Scientist: An arginine on one of the target's helices stands out, a positive charge beside a stretch of aromatic and aliphatic side chains. The target is the ribonuclease P protein component from Buchnera aphidicola, and the binder is a 70-residue minibinder.

Target sequence: MIKYSLNKNFRLLTSRQYKFVLKNSYKVQFNEIIILGRVNNFNYPRLGISISKQNVRNSVERNYIKRLVREFFRVHKNNLLLMDYVVIVKKKIFRYKNRIFLNKLKYLWSRYFFNLKN

Starting binder: MKSKAQRAKDRAENEKEAAPYRKKADVLQQKLVALGNAGDDSPAQKKKIRETRKKFLAVLKKYFAVVAKQ

Here is the predicted structure of the unmutated complex.
Amino acid sequence: MIKYSLNKNFRLLTSRQYKFVLKNSYKVQFNEIIILGRVNNFNYPRLGISISKQNVRNSVERNYIKRLVREFFRVHKNNLLLMDYVVIVKKKIFRYKNRIFLNKLKYLWSRYFFNLKN
Amino acid sequence: MKSKAQRAKDRAENEKEAAPYRKKADVLQQKLVALGNAGDDSPAQKKKIRETRKKFLAVLKKYFAVVAKQ
Repeated sequence: MIKYSLNKNFRLLTSRQYKFVLKNSYKVQFNEIIILGRVNNFNYPRLGISISKQNVRNSVERNYIKRLVREFFRVHKNNLLLMDYVVIVKKKIFRYKNRIFLNKLKYLWSRYFFNLKN
Repeated sequence: MKSKAQRAKDRAENEKEAAPYRKKADVLQQKLVALGNAGDDSPAQKKKIRETRKKFLAVLKKYFAVVAKQ
């Protein structure tokens, strides 16, 4: 059966993989959200998420933000450039409605879309 | 600090300049996906993948150099 969660193949799993993107990447930013992208050697994109306890103290809130980001990535991954992405959230998101966060995410990640359906 | 209107105009110009690179990157990425899905393990296929990836990297470098000018 089709799984709705993001397969481990599409995730950055180690600190080394995160550091690879952090050291040398393209960057787009809007307010509290940064999306880093670095070309990988695979024929599919991968996702890492960095939300520090300093920026979002509540672990339930951090996990919820991660689920939103992973779901957005899962839905659009076939339209993304072949890169490893790291999404960084710098501020408390709980104050925003989900719709506002997802709109910002779409705005930023559209810089990395290559197969736009308009 | 530049005006909001001037920043929007500069961004629109950068996106227009970037559009050809974006289209070329799309073609190259579709080719990379197709080559990877073929399951062909031959040296010729591996060479084609490497060459196509080099072109893809070069086009992306140009694309992001343009969009990063904001």

How do they meet?

Colleague: Every structure and outcome here is a computational prediction, untested by experiment. That arginine, target Arg111, lies near Arg11 and Glu15 of the binder's first helix, which continues past target loop residues Phe114, Leu81 and Leu82. The second helix covers target strand residues Tyr26 and Val39.

Scientist: What does Q29N/L57V do?

Colleague: It is predicted to improve binding and becomes the incumbent, the design that carries forward. On the first helix, binder Asn29 keeps glutamine's hydrogen bond to the target's Leu82 backbone but loses the one to Leu80. On the second, Val57 rests against target Val39, as leucine does. Binder Val33 and Asn37 now reach target Leu82 and Asn43, respectively. Shorter side chains may seat the helices better, but neither substitution can be credited alone.

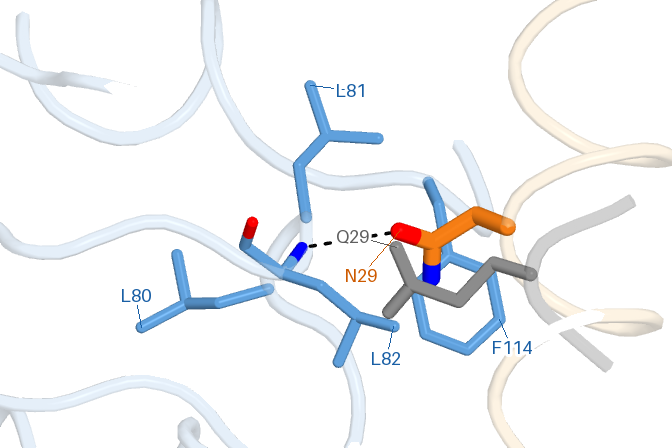
Q29N near target Leu80, Leu81, Leu82 and Phe114, with the old side chain gray, the new one orange and target residues blue. In every panel, a dashed line is a polar contact in that particular model; the text counts only contacts that most of the models share.

Scientist: And N29D?

Colleague: Predicted affinity falls sharply, so Asn29 stays. The mutant has no reliable pose from which to read contacts. Aspartate has asparagine's size, but its side chain cannot donate a hydrogen bond, and its charge probably sits badly against target Leu81 and Phe114.

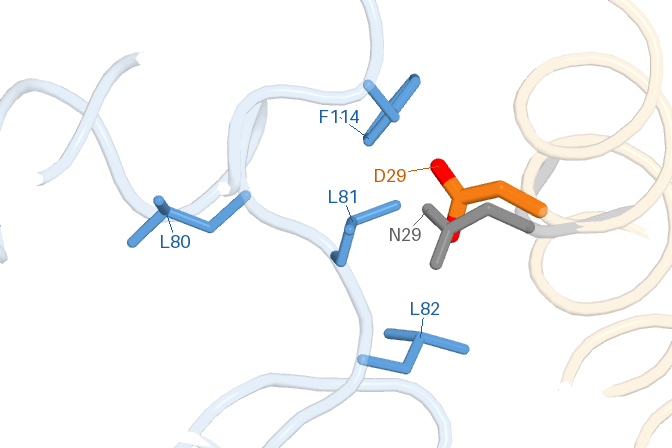
N29D laid onto the earlier design's pose, beside target Leu80, Leu81, Leu82 and Phe114.

Scientist: How does L32K/L60V fare?

Colleague: It is a much poorer predicted binder and is set aside. Binder Lys32 still touches target Leu82 and bonds to the Asn40 backbone, while binder Arg53 loses its bonds to the backbone of target Asn40 and Asn41. Binder Val60 retains leucine's contacts with target Tyr26 and Met83. Lysine may disturb the arginine, though this pair alone cannot assign blame.

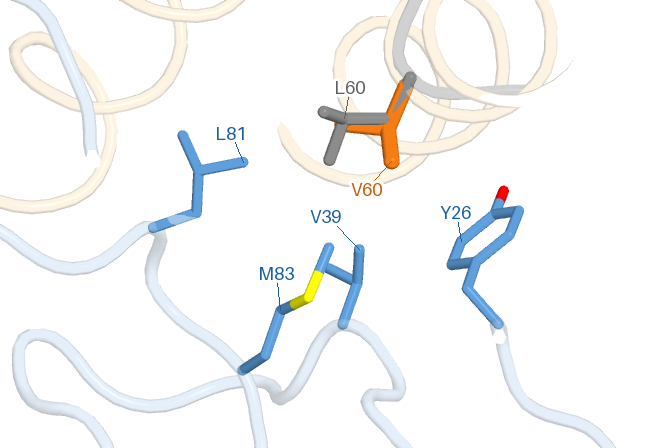
L60V with target Tyr26, Val39, Leu81 and Met83.

Scientist: What about G36A, in the first helix?

Colleague: It is predicted to impair binding, so glycine stays. Binder Gly36 only grazes target Asn43, whereas alanine presses against it. Despite new contacts elsewhere, binder Arg22 and Arg53 lose bonds to the backbone of target Arg111 and Asn41, respectively. Perhaps the helix passes too close to this loop for a methyl group.

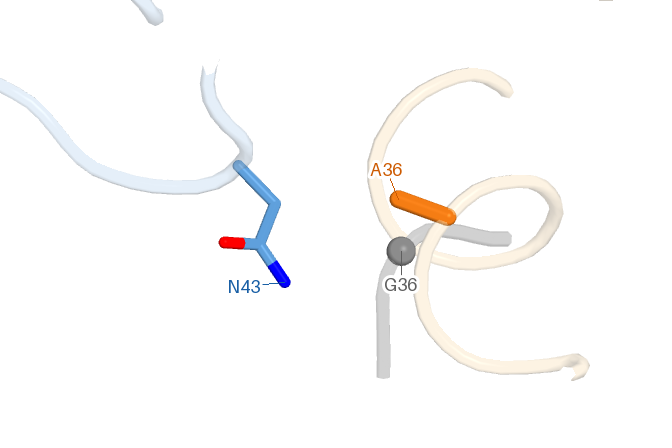
G36A beside target Asn43.

Scientist: And N29V/G36S?

Colleague: Predicted affinity falls steeply, and the incumbent stands. No dependable pose emerges. Valine lacks the amide that bonds to the target's Leu82 backbone, and serine adds bulk near target Asn43, so either or both could be responsible.

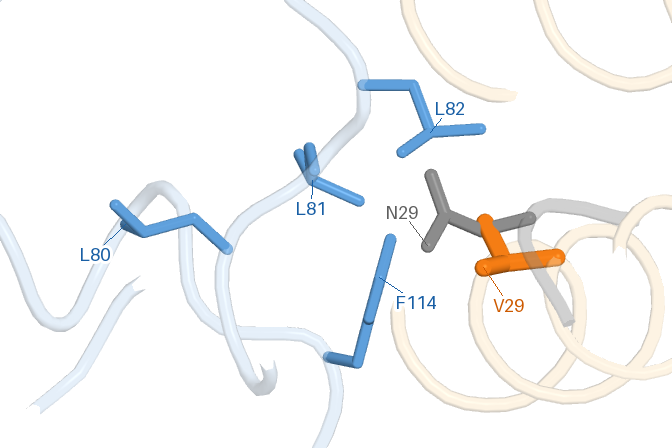
N29V with target Leu80, Leu81, Leu82 and Phe114.

Scientist: What does L60V do by itself?

Colleague: It is predicted to boost binding and joins the incumbent. Valine on the second helix keeps target Tyr26 and releases Met83, while binder Asn29 gains packing against target Leu82. The smaller side chain may let the binder settle more comfortably. This also points to L32K as the liability in the earlier pair, plausibly because it puts a charge beside hydrophobic Leu82.

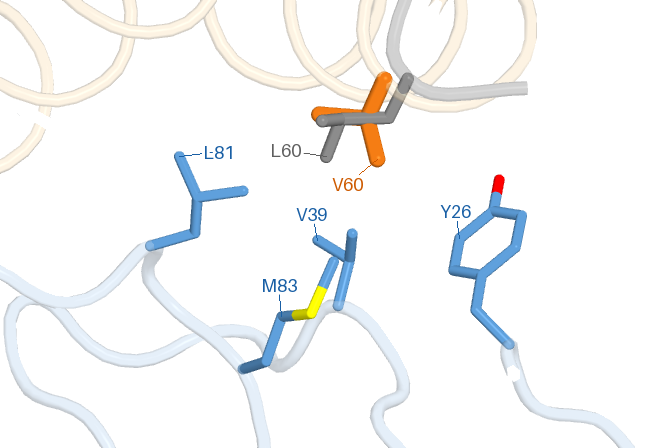
L60V among target Tyr26, Val39, Leu81 and Met83.

Scientist: How about R11W, early in the first helix?

Colleague: Predicted affinity is essentially unchanged, and Arg11 is retained. Tryptophan removes a positive charge near target Arg111 and lies against both that residue and Tyr107. That looks favorable, so the contacts do not explain the lack of gain.

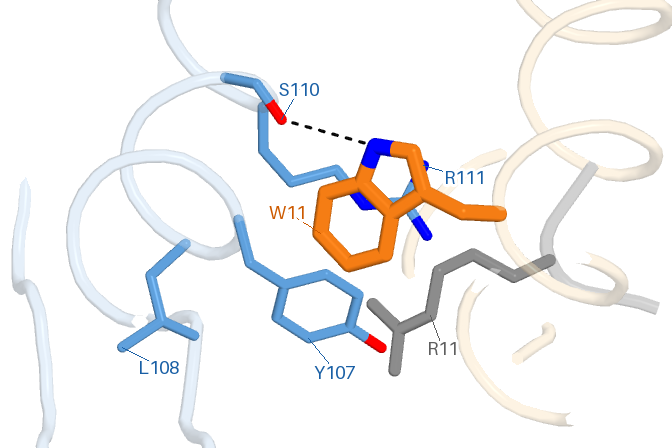
R11W, with the old binder laid onto the new pose, near target Tyr107, Ser110 and Arg111.

Scientist: And G36A, now with Val60 present?

Colleague: It again gives a poorer predicted binder and is dropped. Alanine makes fuller contact with target Asn43, this time with no other contact changing. The same outcome in two backgrounds supports the inference that room is tight here.

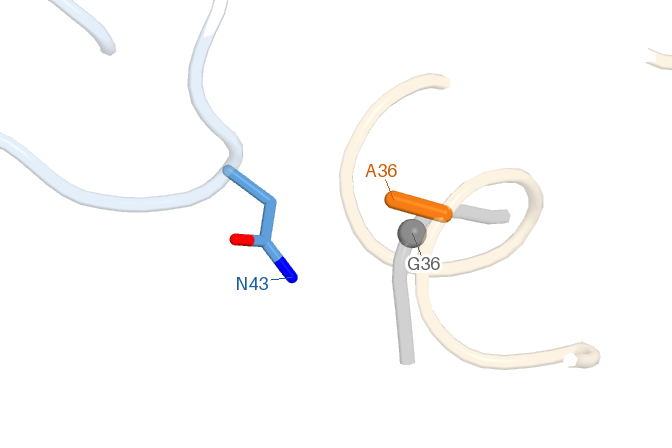
G36A next to target Asn43.

Scientist: What happens with its neighbor, L35M?

Colleague: Predicted binding stays about level, and the incumbent keeps leucine. Neither side chain makes lasting contact with the target, which probably explains the tolerance. Binder Phe64 picks up a contact with target Arg111 to no evident benefit.

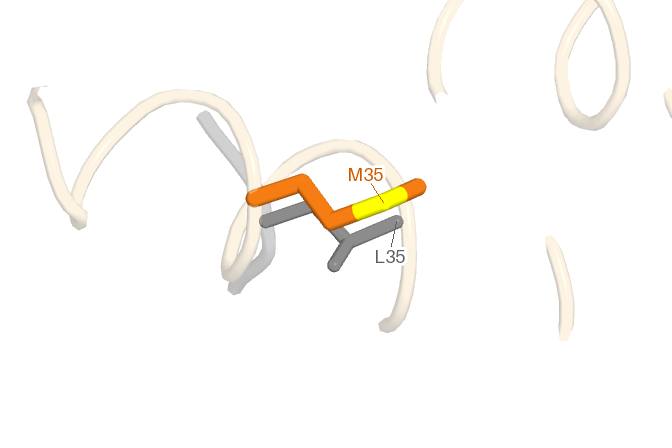
L35M, with no target residue close enough to be drawn.

Scientist: And D26A?

Colleague: Predicted affinity rises greatly, making this mutant the incumbent. Both aspartate and alanine sit on the first helix against target Phe114. A carboxylate is costly to shield from water beside a nonpolar ring, so its removal is a likely reason, and alanine also favors helices. Along the same helix, binder Arg11 gains hydrogen bonds to target Ser110 and the Tyr107 backbone, and binder Asn14 bonds to target Arg111.

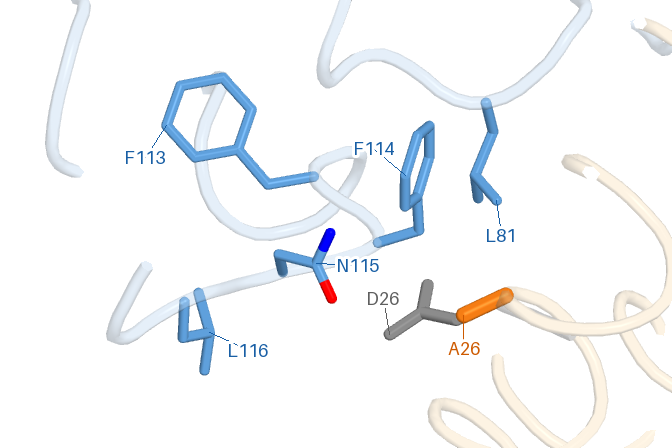
D26A with target Leu81, Phe113, Phe114 and Leu116.

Scientist: What comes of R11G/V57L?

Colleague: The pair is predicted to diminish binding and is not kept. Glycine gives up arginine's contacts with target Tyr107, Ser110 and Arg111, and binder Asn14 and Val67 also let go of Arg111. Binder Leu57 still meets target Val39. The visible losses cluster near the glycine, but the larger leucine may contribute.

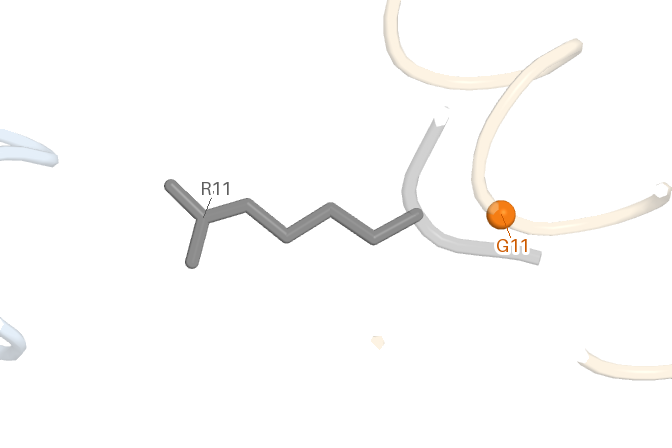
R11G, with the old binder laid onto the new pose and no target residue near enough to draw.

Scientist: What about F56T, on the second helix?

Colleague: It is predicted to impair binding severely, so Phe56 stays. Its ring spans target Val39, Leu81 and Leu82, while threonine holds no steady contact. Binder Gln30 also loses target Phe114. A small, polar side chain presumably cannot cover this hydrophobic patch between strand and loop.

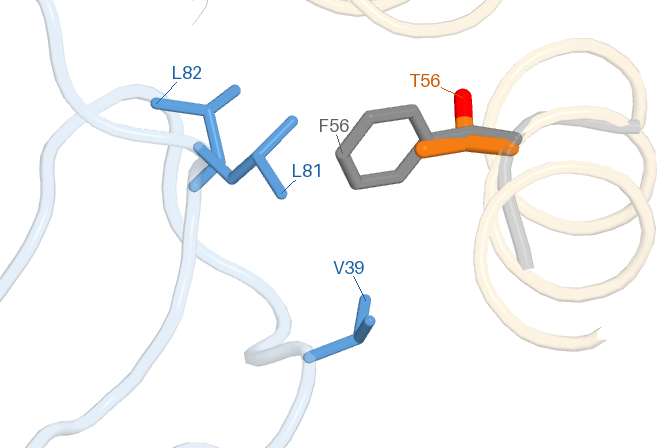
F56T with target Val39, Leu81 and Leu82.

Scientist: And R11L?

Colleague: Predicted affinity falls, and the incumbent is unchanged. Leucine merely brushes target Arg111 and cannot make arginine's hydrogen bonds. Arg111 also loses its bond to binder Asn14 and its salt bridge to binder Glu15. Since tryptophan is tolerated, albeit before D26A, reaching the target helix may matter more here than charge.

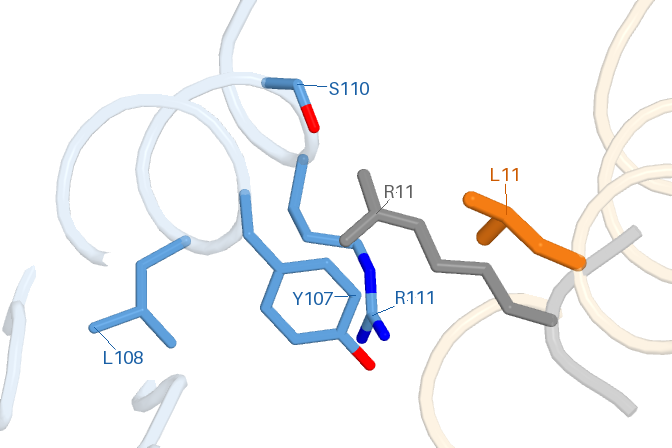
R11L near target Tyr107, Leu108, Ser110 and Arg111.

Scientist: How does F64T come out?

Colleague: As a far poorer predicted binder, so it is discarded. Binder Phe64, late in the second helix, lies against target Tyr26 and Tyr112, whereas threonine reaches only Tyr26. Binder Val60 shifts from target Tyr26 to Val39, and the Glu15 salt bridge disappears. The large ring seems needed to span both tyrosines.

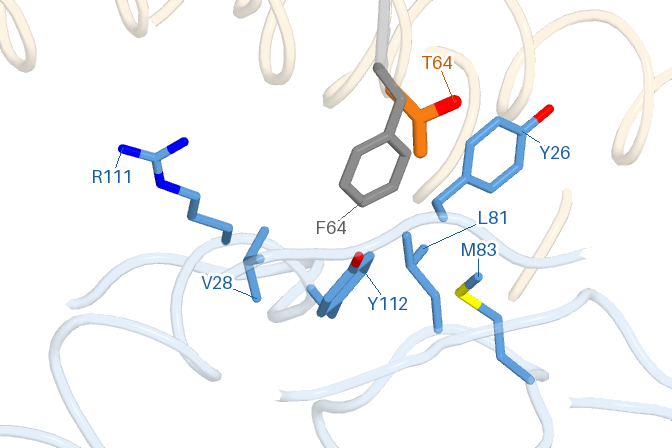
F64T with target Tyr26, Val28, Met83 and Tyr112.

Scientist: What does E15Y do?

Colleague: It is predicted to diminish binding, so Glu15 stays. The salt bridge to target Arg111 becomes a hydrogen bond from neutral tyrosine, probably a weaker partner for a positive charge. Binder Arg11 also loses target Tyr107 and Ser110.

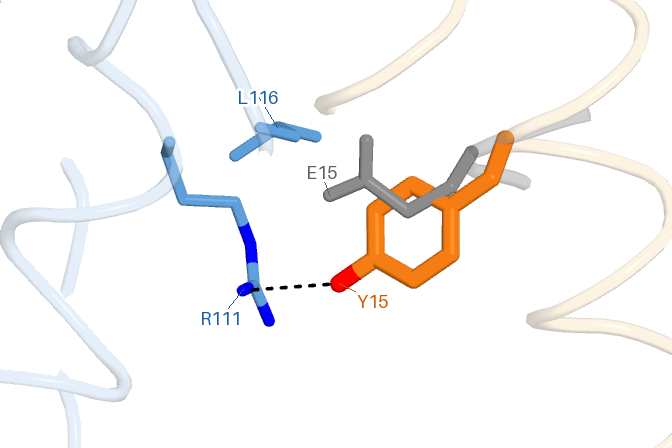
E15Y beside target Arg111 and Leu116.

Scientist: And F64N?

Colleague: Predicted affinity falls a long way, and Phe64 remains. Like threonine, asparagine keeps target Tyr26 but misses Tyr112, and here binder Arg11 parts from target Tyr107 and Ser110. Both small, polar replacements suggest that this surface prefers a broad hydrophobic side chain.

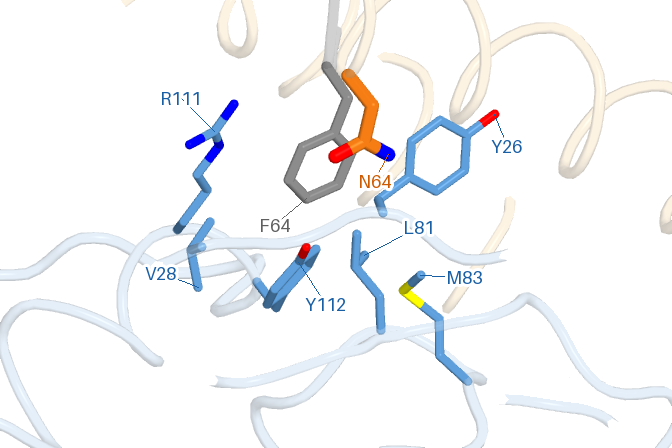
F64N with target Tyr26, Val28, Met83 and Tyr112.

Scientist: How about E15R?

Colleague: This mutant is a poorer predicted binder and is not carried forward. The salt bridge gives way to a like charge beside target Arg111, and binder Arg11 again loses target Tyr107 and Ser110. Together with E15Y, this suggests that the negative charge is what counts at binder position 15.

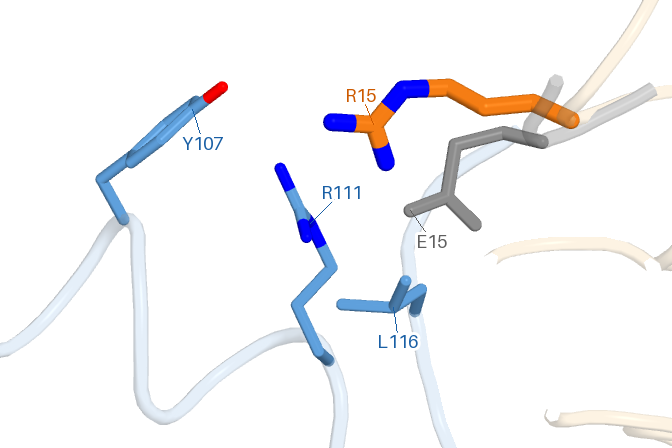
E15R near target Tyr107, Arg111 and Leu116.

Scientist: And R11H/V57Y?

Colleague: They are predicted to impair binding, so the incumbent holds. Histidine, shorter than arginine, finds no stable target contact, and binder Asn14 and Glu15 both lose target Arg111. Binder Tyr57 touches target Val39, as valine does. The pattern resembles R11L, but tyrosine's share cannot be separated.

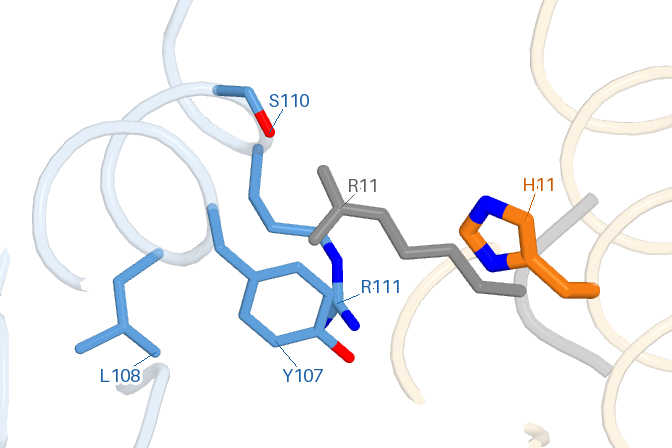
R11H with target Tyr107, Leu108, Ser110 and Arg111.

Scientist: What about N14Y/A26G?

Colleague: Predicted affinity is about the same, and neither substitution is adopted. Binder Tyr14 only skims target Arg111, without asparagine's hydrogen bond, and binder Gly26 scarcely meets target Phe114. Binder Arg11 loses target Tyr107 and Ser110 too, so those contacts alone are unlikely to explain the earlier declines. Unless the substitutions offset each other, this also suggests that D26A helps mainly by removing aspartate.

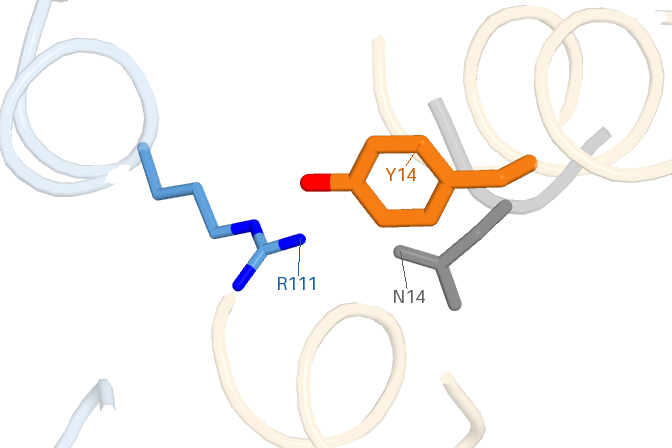
N14Y beside target Arg111.

Scientist: Which design is best overall?

Colleague: The incumbent, D26A/Q29N/L57V/L60V. It is a far better predicted binder than the start, and its interface is modelled with confidence.

Final binder: MKSKAQRAKDRAENEKEAAPYRKKAAVLNQKLVALGNAGDDSPAQKKKIRETRKKFVAVVKKYFAVVAKQ

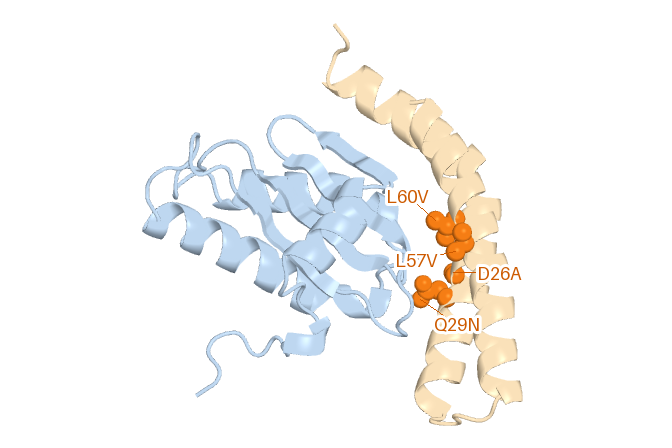
The final complex, with the target pale blue, the binder pale orange and side chains that differ from the start as orange spheres.

Scientist: So what does this target want from a binder?

Colleague: The predictions favor large hydrophobic rings at binder positions 56 and 64, the first over target Val39, Leu81 and Leu82, the second against target Tyr26 and Tyr112. Smaller residues suit the surrounding binder positions: valine at 60, alanine at 26 against target Phe114, and glycine at 36 beside target Asn43. A neutral amide at 29 bonds to the target's Leu82 backbone, with asparagine favored in combination with valine at 57. Near target Arg111, the predictions favor glutamate at binder position 15 and a long side chain such as arginine at 11.

They argue against small polar residues at binder positions 56 and 64, aspartate at 26 or 29, added bulk at 36, losing the acid at 15 and, probably, lysine in place of Leu32.